# Fitting a nanobody to a VapC toxin

A tyrosine on a strand stands out in this binding site, which is otherwise built from helices and loops. The target is a type II toxin-antitoxin system VapC family toxin from Candidatus Planktophila dulcis, possibly a single domain of it. All structures and binding outcomes here are predictions, with no measurements behind them.

Target: MATIVLDTSVLIALLKSGDTHHQSAVKATSVRNEYLISAVTLGEALISAFRINEQSGRRRHQLIAKVVSQIVPIDEEIAIHAAQIRAEKNLSLADALISATSYKKKAQLWSCDRDLVKSHRSAVLI

Starting nanobody: QVQLQESGGGLVQAGGSLRLSCAASGSGSHFLLMGWYRQAPGKQREFVAISLIMNTDYAGSVKGRFTISRDNAKNTVYLQMNSLEPEDTAVYYCNVVQDDTDYWGQGTQVTVSA

Modelled complex:
């Protein structure tokens, strides 16, 4: 049993049946592991549901909370590490925060984004 | 459009077993959530069991007696119900979630006689 951080792209792929990576994400997550997300990923994943209405946003939040083992908050350590990563690499702040979260949790990072996978030491392309 | 087809309900004596099945079909053949709810006469619909891709969960009243499983190749969820009690008598409903939308079966009657 491994510890895995799912980035936003993988989580969205799981949630949306029409996503290009849906089948790959489902196959990859069919193994029992400890699956984590950053609080940044939670926020990003809820945007489209809240745009529909309040109930859809709350419902997706409840579903995500059941699917993942932990939603990891962004603390000072993660924020500082993300700044260092972004200063060195061409990543968005959100991706840098997700990468820093993965390092703090000593987790493998899963992503559908090739640039993030190339920039992170222990990452798997989905 | 997701279409659900339930089967396996019926009459059984207390202590007996039943196996419910629910086959889901339609566009997007992979479902994040498949589960079972039940509704006894005069009561609210209540949670029984849920199978997520990565986890399962049960209502406390059925834990250890009921087992949920799924066959992803057939998009089918099963509920194995053992050690049935008269209090388990209810209409059992299949539930799936796709793209933030709940889909419900028509229900199958389970009756447990003393």
């Amino acid at each position: 049993m491994a510890t895995i951080v799912l980035d936003t792209s993988v989580l969205i792929a799981l949630l949306k049946s029409g996503d290009t990576h849906h089948q790959s994400a489902v196959k990859a997550t069919s193994v029992r592991n400890e699956y984590l997300i950053s609080a940044v990923t939670l926020g990003e994943a809820l945007i489209s549901a809240f745009r529909i209405n309040e109930q859809s946003g709350r419902r997706r939040h409840q579903l995500i909370a059941k699917v993942v083992s932990q939603i990891v908050p962004i603390d000072e350590e993660i924020a500082i590490h993300a700044a260092q990563i972004r200063a060195e690499k061409n990543l968005s702040l959100a991706d840098a925060l997700i990468s820093a979260t993965s390092y703090k949790k000593k987790a493998q990072l899963w992503s559908c984004d090739r640039d993030l996978v190339k920039s992170h030491r222990s990452a798997v392309l989905i | 459009q997701v279409q659900l087809q339930e089967s396996g309900g019926g009459l059984v004596q207390a202590g007996g077993s039943l196996r419910l099945s629910c086959a889901a079909s339609g566009s997007g053949s992979h479902f994040l959530l498949m589960g079972w709810y039940r509704q006894a006469p005069g009561k609210q619909r209540e949670f029984v069991a849920i199978s997520l891709i990565m986890n399962t969960d049960y209502a406390g009243s059925v834990k250890g007696r009921f087992t949920i499983s799924r066959d992803n190749a057939k998009n089918t969820v099963y509920l194995q119900m053992n050690s049935l009690e008269p209090e388990d008598t209810a209409v059992y409903y299949c539930n799936v979630v796709q793209d933030d939308t709940d889909y419900w079966g028509q229900g199958t009657q389970v009756t447990v006689s003393a």

Residues are numbered sequentially along each chain, without an antibody scheme. Each candidate mutates the baseline, the best nanobody so far, and is compared with it.

## 1. What does p.Met54Ala do in CDR2?

It is computed to be favorable and becomes the baseline. Methionine lies against target Thr29, Tyr35 and Val67, whereas alanine meets the target's Ser30, Val31 and Arg32. The smaller side chain may let CDR2 settle against that loop.

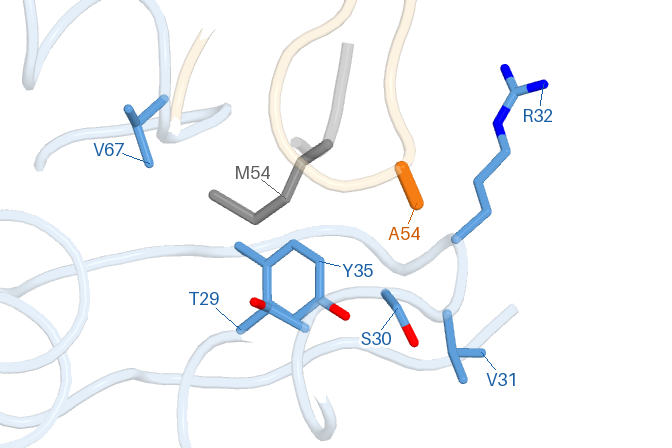
p.Met54Ala near target Val31, Arg32 and Tyr35, with the old side chain gray, the new one orange and target residues blue. Throughout, dashed lines are the polar contacts of just the one model drawn; a bond that most other predictions lack is treated as absent in the text.

## 2. How does p.Asn55Arg fare in CDR2?

Expected affinity is essentially unchanged, so the baseline stands. Asparagine only grazes target Arg32 and Asn33, while arginine hydrogen-bonds to the target backbone at Lys66 and Val68. New hydrogen bonds need not bring a net gain.

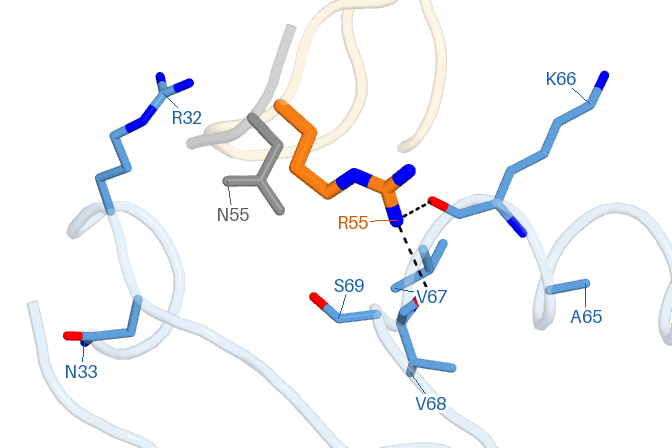
p.Asn55Arg with target Arg32, Asn33, Lys66 and Val68.

## 3. What follows from p.His30Tyr in CDR1?

This mutation is expected to enhance affinity and is kept. In the baseline, histidine touches and hydrogen-bonds to target Gln23. Tyrosine rests on target Val26 instead, a nonpolar surface that plausibly suits its ring.

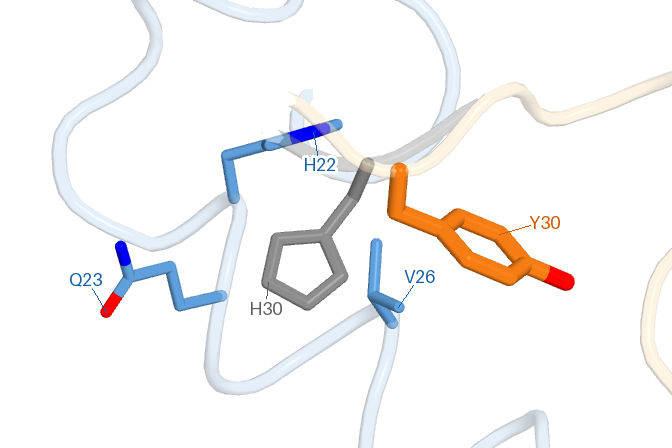
p.His30Tyr with target His22, Gln23 and Val26.

## 4. What is the effect of p.Tyr30Asp/p.Asp100Trp?

The pair is computed to be strongly unfavorable and is dropped. In CDR1, Asp30 trades target Val26 for a hydrogen bond to Gln23. In CDR3, Trp100 touches target Ile12, Leu15, Arg60, Leu63 and Ile64 but forfeits the Arg60 salt bridge. Either loss could outweigh the added hydrophobic contact.

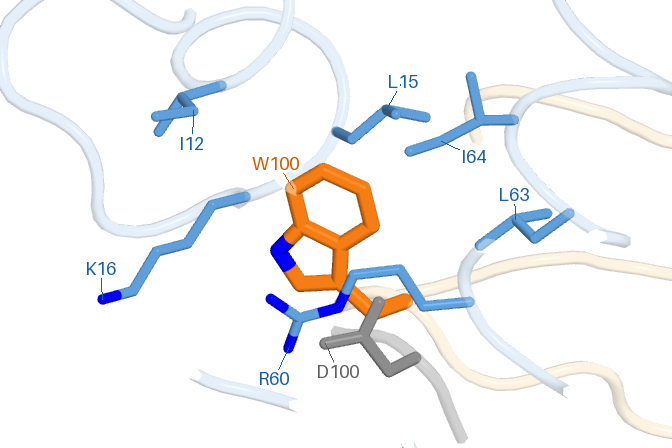
p.Asp100Trp with target Leu15, Arg60 and Leu63.

## 5. How does p.Leu52Val compare in CDR2?

Valine is computed to be favorable and joins the baseline. Both side chains touch target Lys66 and Val67, and the nanobody's Leu32 loses target Leu14, so the contacts do not explain the gain.

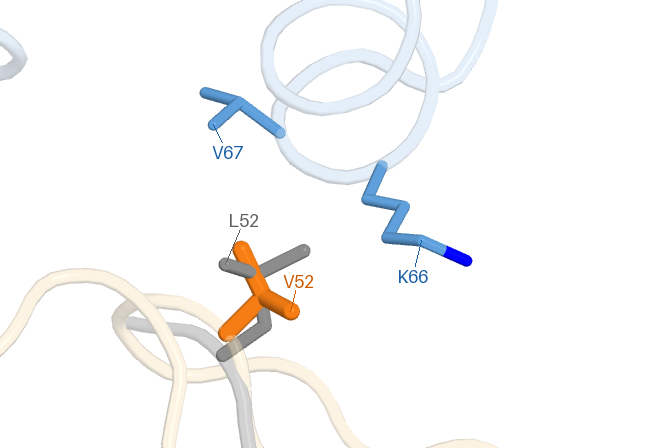
p.Leu52Val with target Lys66 and Val67.

## 6. What happens with p.Tyr30Thr/p.Asp100Arg?

The pair is expected to reduce affinity sharply and is discarded. This complex cannot be placed reliably, so its contacts are unknown. In the baseline, Tyr30 covers target Val26, and Asp100 forms salt bridges with target Lys16 and Arg60. Arginine might be repelled there, though either mutation could be responsible.

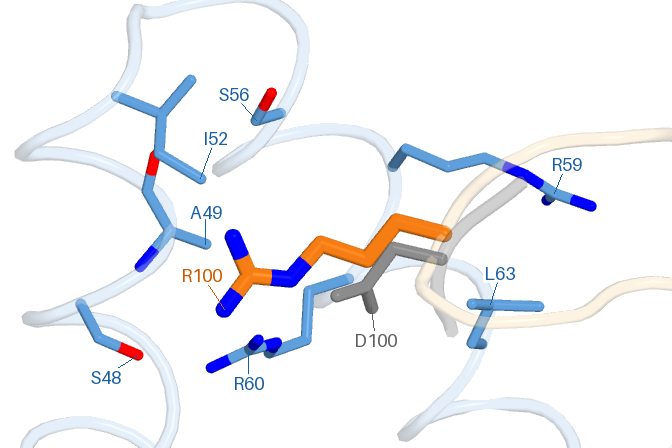
p.Asp100Arg, laid onto the earlier design's pose, with target Arg59, Arg60 and Leu63.

## 7. What does p.Gln98Arg/p.Asp100Glu do in CDR3?

Together they are expected to enhance affinity, and both are kept. Gln98 brushes target Ser17, while Arg98 finds no lasting partner. Glu100 loses the salt bridge to target Lys16, keeps that to Arg60, touches Leu63 and hydrogen-bonds through its own backbone to Arg59. Glutamate's extra reach may help, but its effect is not isolated.

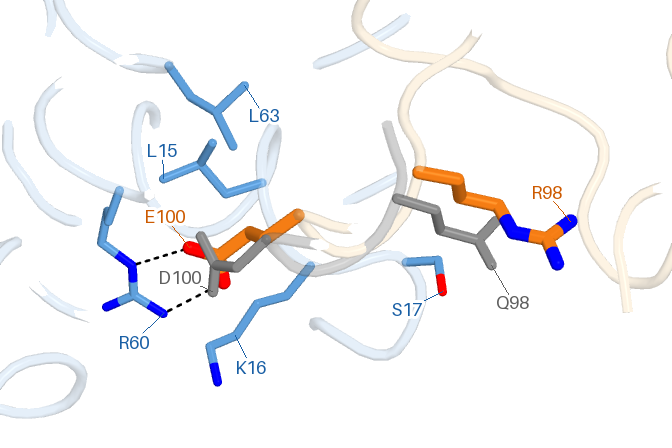
p.Gln98Arg/p.Asp100Glu with target Lys16, Ser17, Arg60 and Leu63.

## 8. How does p.Ile53Leu/p.Asn55Arg fare in CDR2?

The combination is computed to be favorable and becomes the baseline. Leu53 keeps target Tyr35 and exchanges Thr29 for the more hydrophobic Leu14 and Val67. Position 55 switches its hydrogen bonding from the target backbone at Asn33 to that at Lys66 and Val67, and the nanobody's Glu100 gains target Leu15. Arginine alone was neutral on an earlier baseline, suggesting that leucine contributes, alone or through the pairing.

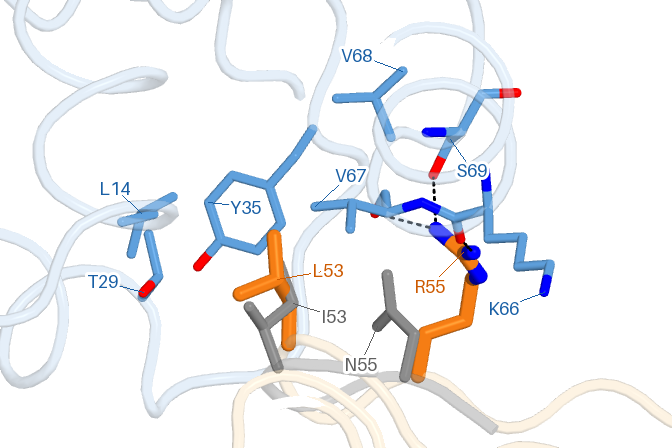
p.Ile53Leu/p.Asn55Arg with target Leu14, Tyr35, Lys66 and Val67.

## 9. What comes of p.Thr101Lys in CDR3?

It is computed to be neutral and is not adopted. Neither threonine nor lysine holds a persistent contact with the target, which probably explains why the added charge matters little.

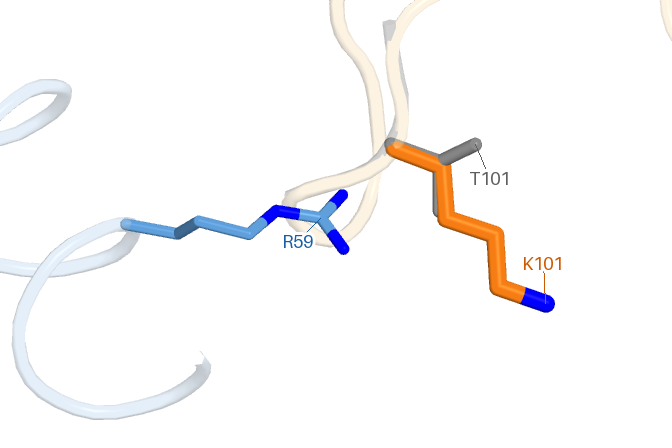
p.Thr101Lys with target Arg59.

## 10. What is the effect of p.Tyr30His in CDR1?

Predicted affinity stays about level, and tyrosine remains. Histidine gives up target His22 but retains Val26, unlike the Gln23-facing histidine of candidate 3. Perhaps either ring serves once it reaches Val26.

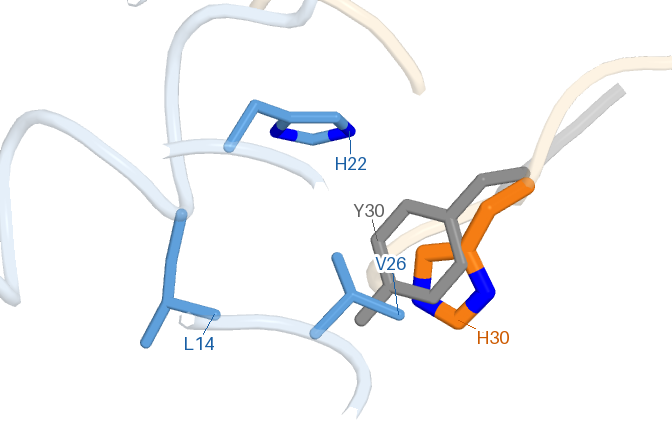
p.Tyr30His with target His22 and Val26.

## 11. How does p.Tyr30Met/p.Val52Lys compare?

A large reduction in affinity is expected, so neither is kept. Met30 holds target Val26 but loses His22. Lys52 leaves target Val67 and hydrogen-bonds to the Lys66 backbone, while the nanobody's Arg55 loses its bonds there. Disruption of CDR2 is a plausible cause, though methionine may share the blame.

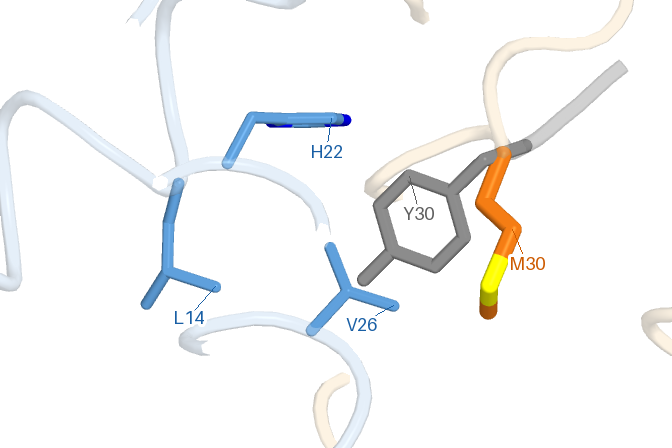
p.Tyr30Met with target His22 and Val26.

## 12. What does p.Val97Phe do in CDR3?

It is computed to be highly unfavorable, and valine stays. Phenylalanine keeps target Leu63 and adds Arg59, but the nanobody's Glu100 loses target Leu15 and Leu63. The bulky ring appears to crowd its neighbor out of place.

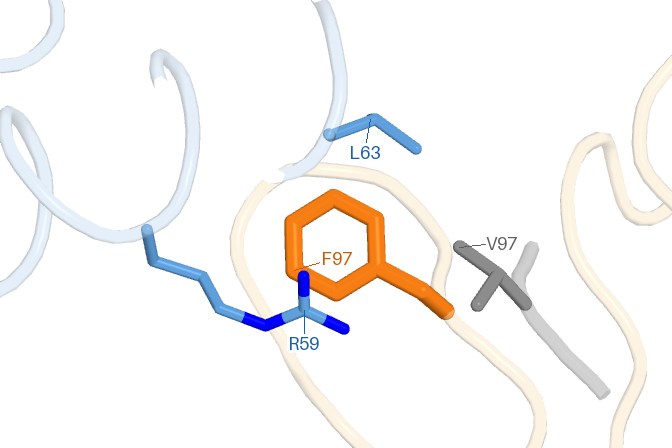
p.Val97Phe with target Arg59 and Leu63.

## 13. What follows from p.Leu32Ile in CDR1?

Little change in affinity is expected, and leucine is retained. Isoleucine keeps target Val67 and adds Leu14, while the nanobody's Glu100 loses target Leu15. These similar hydrophobic side chains seem interchangeable here.

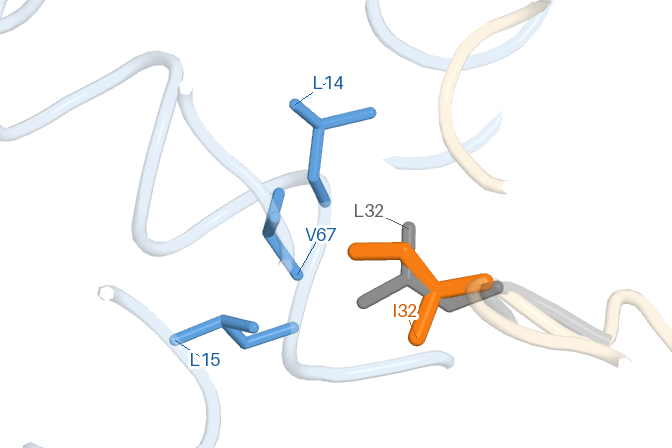
p.Leu32Ile with target Leu14, Leu15 and Val67.

## 14. How does p.Asp99Ile fare in CDR3?

It is expected to reduce affinity greatly and is set aside. Aspartate hydrogen-bonds to the side chain and backbone of target Ser17. Isoleucine instead lies against target Leu15, Lys16, Arg60 and Leu63, while the nanobody's Val97 and Glu100 both lose Leu63. Losing a polar anchor probably rearranges the loop, and new backbone bonds to target Arg59 do not compensate.

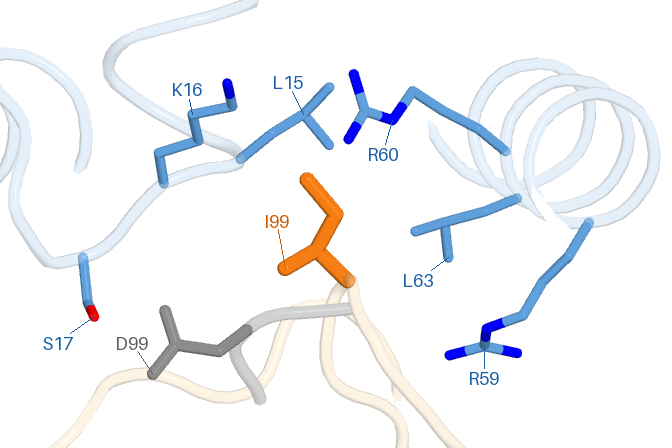
p.Asp99Ile with target Leu15, Ser17, Arg60 and Leu63.

## 15. What happens with p.Val52Gln/p.Arg55Val in CDR2?

This candidate is computed to be very unfavorable, leaving the baseline in place. Gln52 swaps contact with target Val67 for a hydrogen bond to the Lys66 backbone. Val55 cannot reproduce arginine's hydrogen bonds and only skims target Arg32 and Asn33. The losses echo candidate 11, and again their effects cannot be separated.

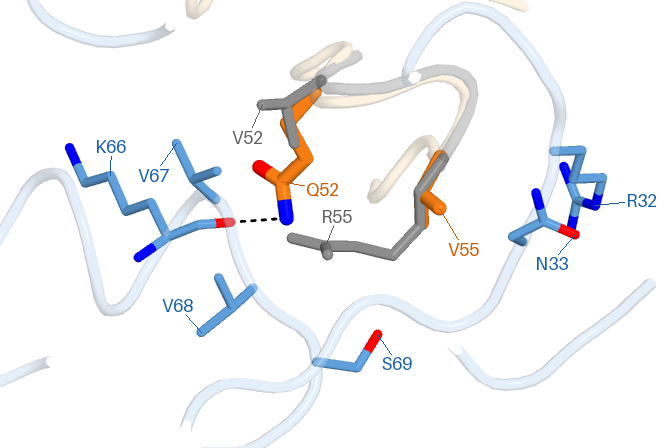
p.Val52Gln/p.Arg55Val with target Arg32, Asn33, Lys66 and Val67.

## 16. What comes of p.Leu53His in CDR2?

Affinity is expected to fall steeply, so leucine stays. Histidine retains target Leu14 but loses Tyr35 and Val67, and the nanobody's Glu100 loses target Leu15. A flat, polar ring seems a poor fit for this hydrophobic patch.

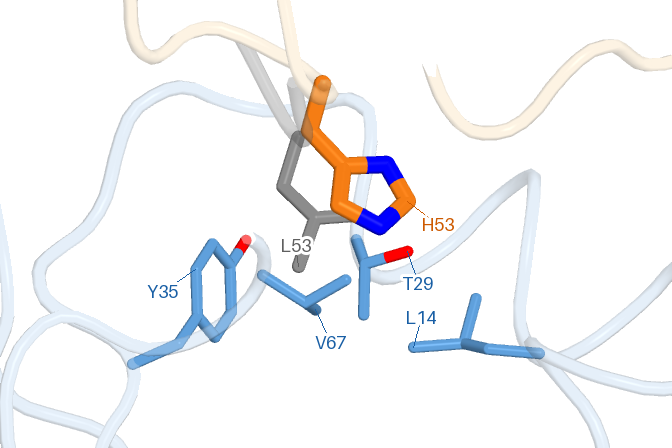
p.Leu53His with target Leu14, Tyr35 and Val67.

## 17. How does p.Leu53Val/p.Asp102Pro compare?

The pair is computed to be unfavorable and is not kept. Val53 holds target Tyr35 and Val67 but touches Thr29 in place of Leu14, suggesting it is too short. In CDR3, neither Asp102 nor Pro102 has a stable target contact, although proline could alter the loop's shape.

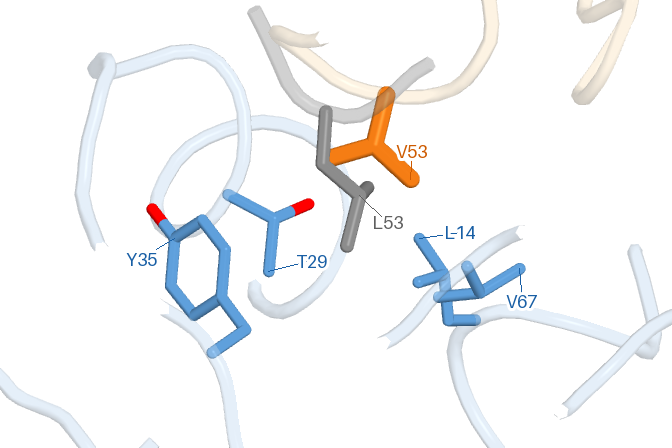
p.Leu53Val with target Leu14, Thr29, Tyr35 and Val67.

## The resulting design

Candidate 8 is the best overall, carrying p.His30Tyr/p.Leu52Val/p.Ile53Leu/p.Met54Ala/p.Asn55Arg/p.Gln98Arg/p.Asp100Glu. It is expected to enhance affinity greatly over the start, and its interface is predicted with confidence.

Final nanobody: QVQLQESGGGLVQAGGSLRLSCAASGSGSYFLLMGWYRQAPGKQREFVAISVLARTDYAGSVKGRFTISRDNAKNTVYLQMNSLEPEDTAVYYCNVVRDETDYWGQGTQVTVSA

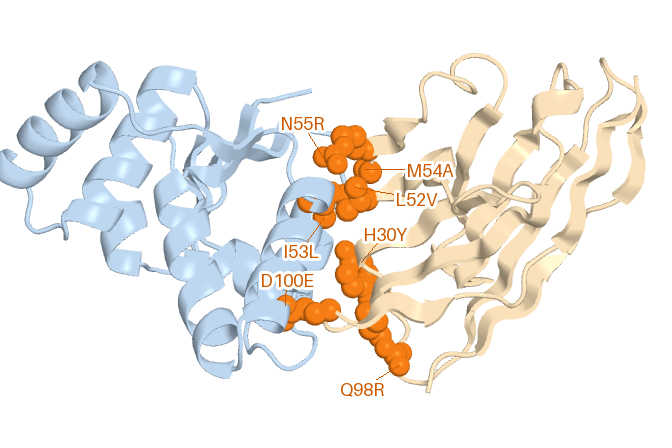
The final complex, with the target pale blue, the nanobody pale orange and side chains that differ from the start as orange spheres.

## What this target wants

The predictions favor aliphatic side chains over the target's Leu14, Tyr35 and Val67 patch: leucine at nanobody position 53, valine at 52, and leucine or isoleucine at 32. Beside them, a small alanine suits 54, and Arg55 reaches the target backbone, though it brings no computed gain alone. Tyrosine or histidine at 30 covers target Val26. The nanobody's Leu33 and framework Tyr37 also meet target Lys66, but neither was varied.

In CDR3, the predictions favor a compact valine at 97 against target Leu63, aspartate at 99 for Ser17, and an acidic residue at 100 for Arg60. They argue against bulk at 97, a hydrophobic replacement at 99 and histidine at 53. Long polar side chains at 52 and loss of the acid at 100 also look risky, although both were tried only alongside other mutations.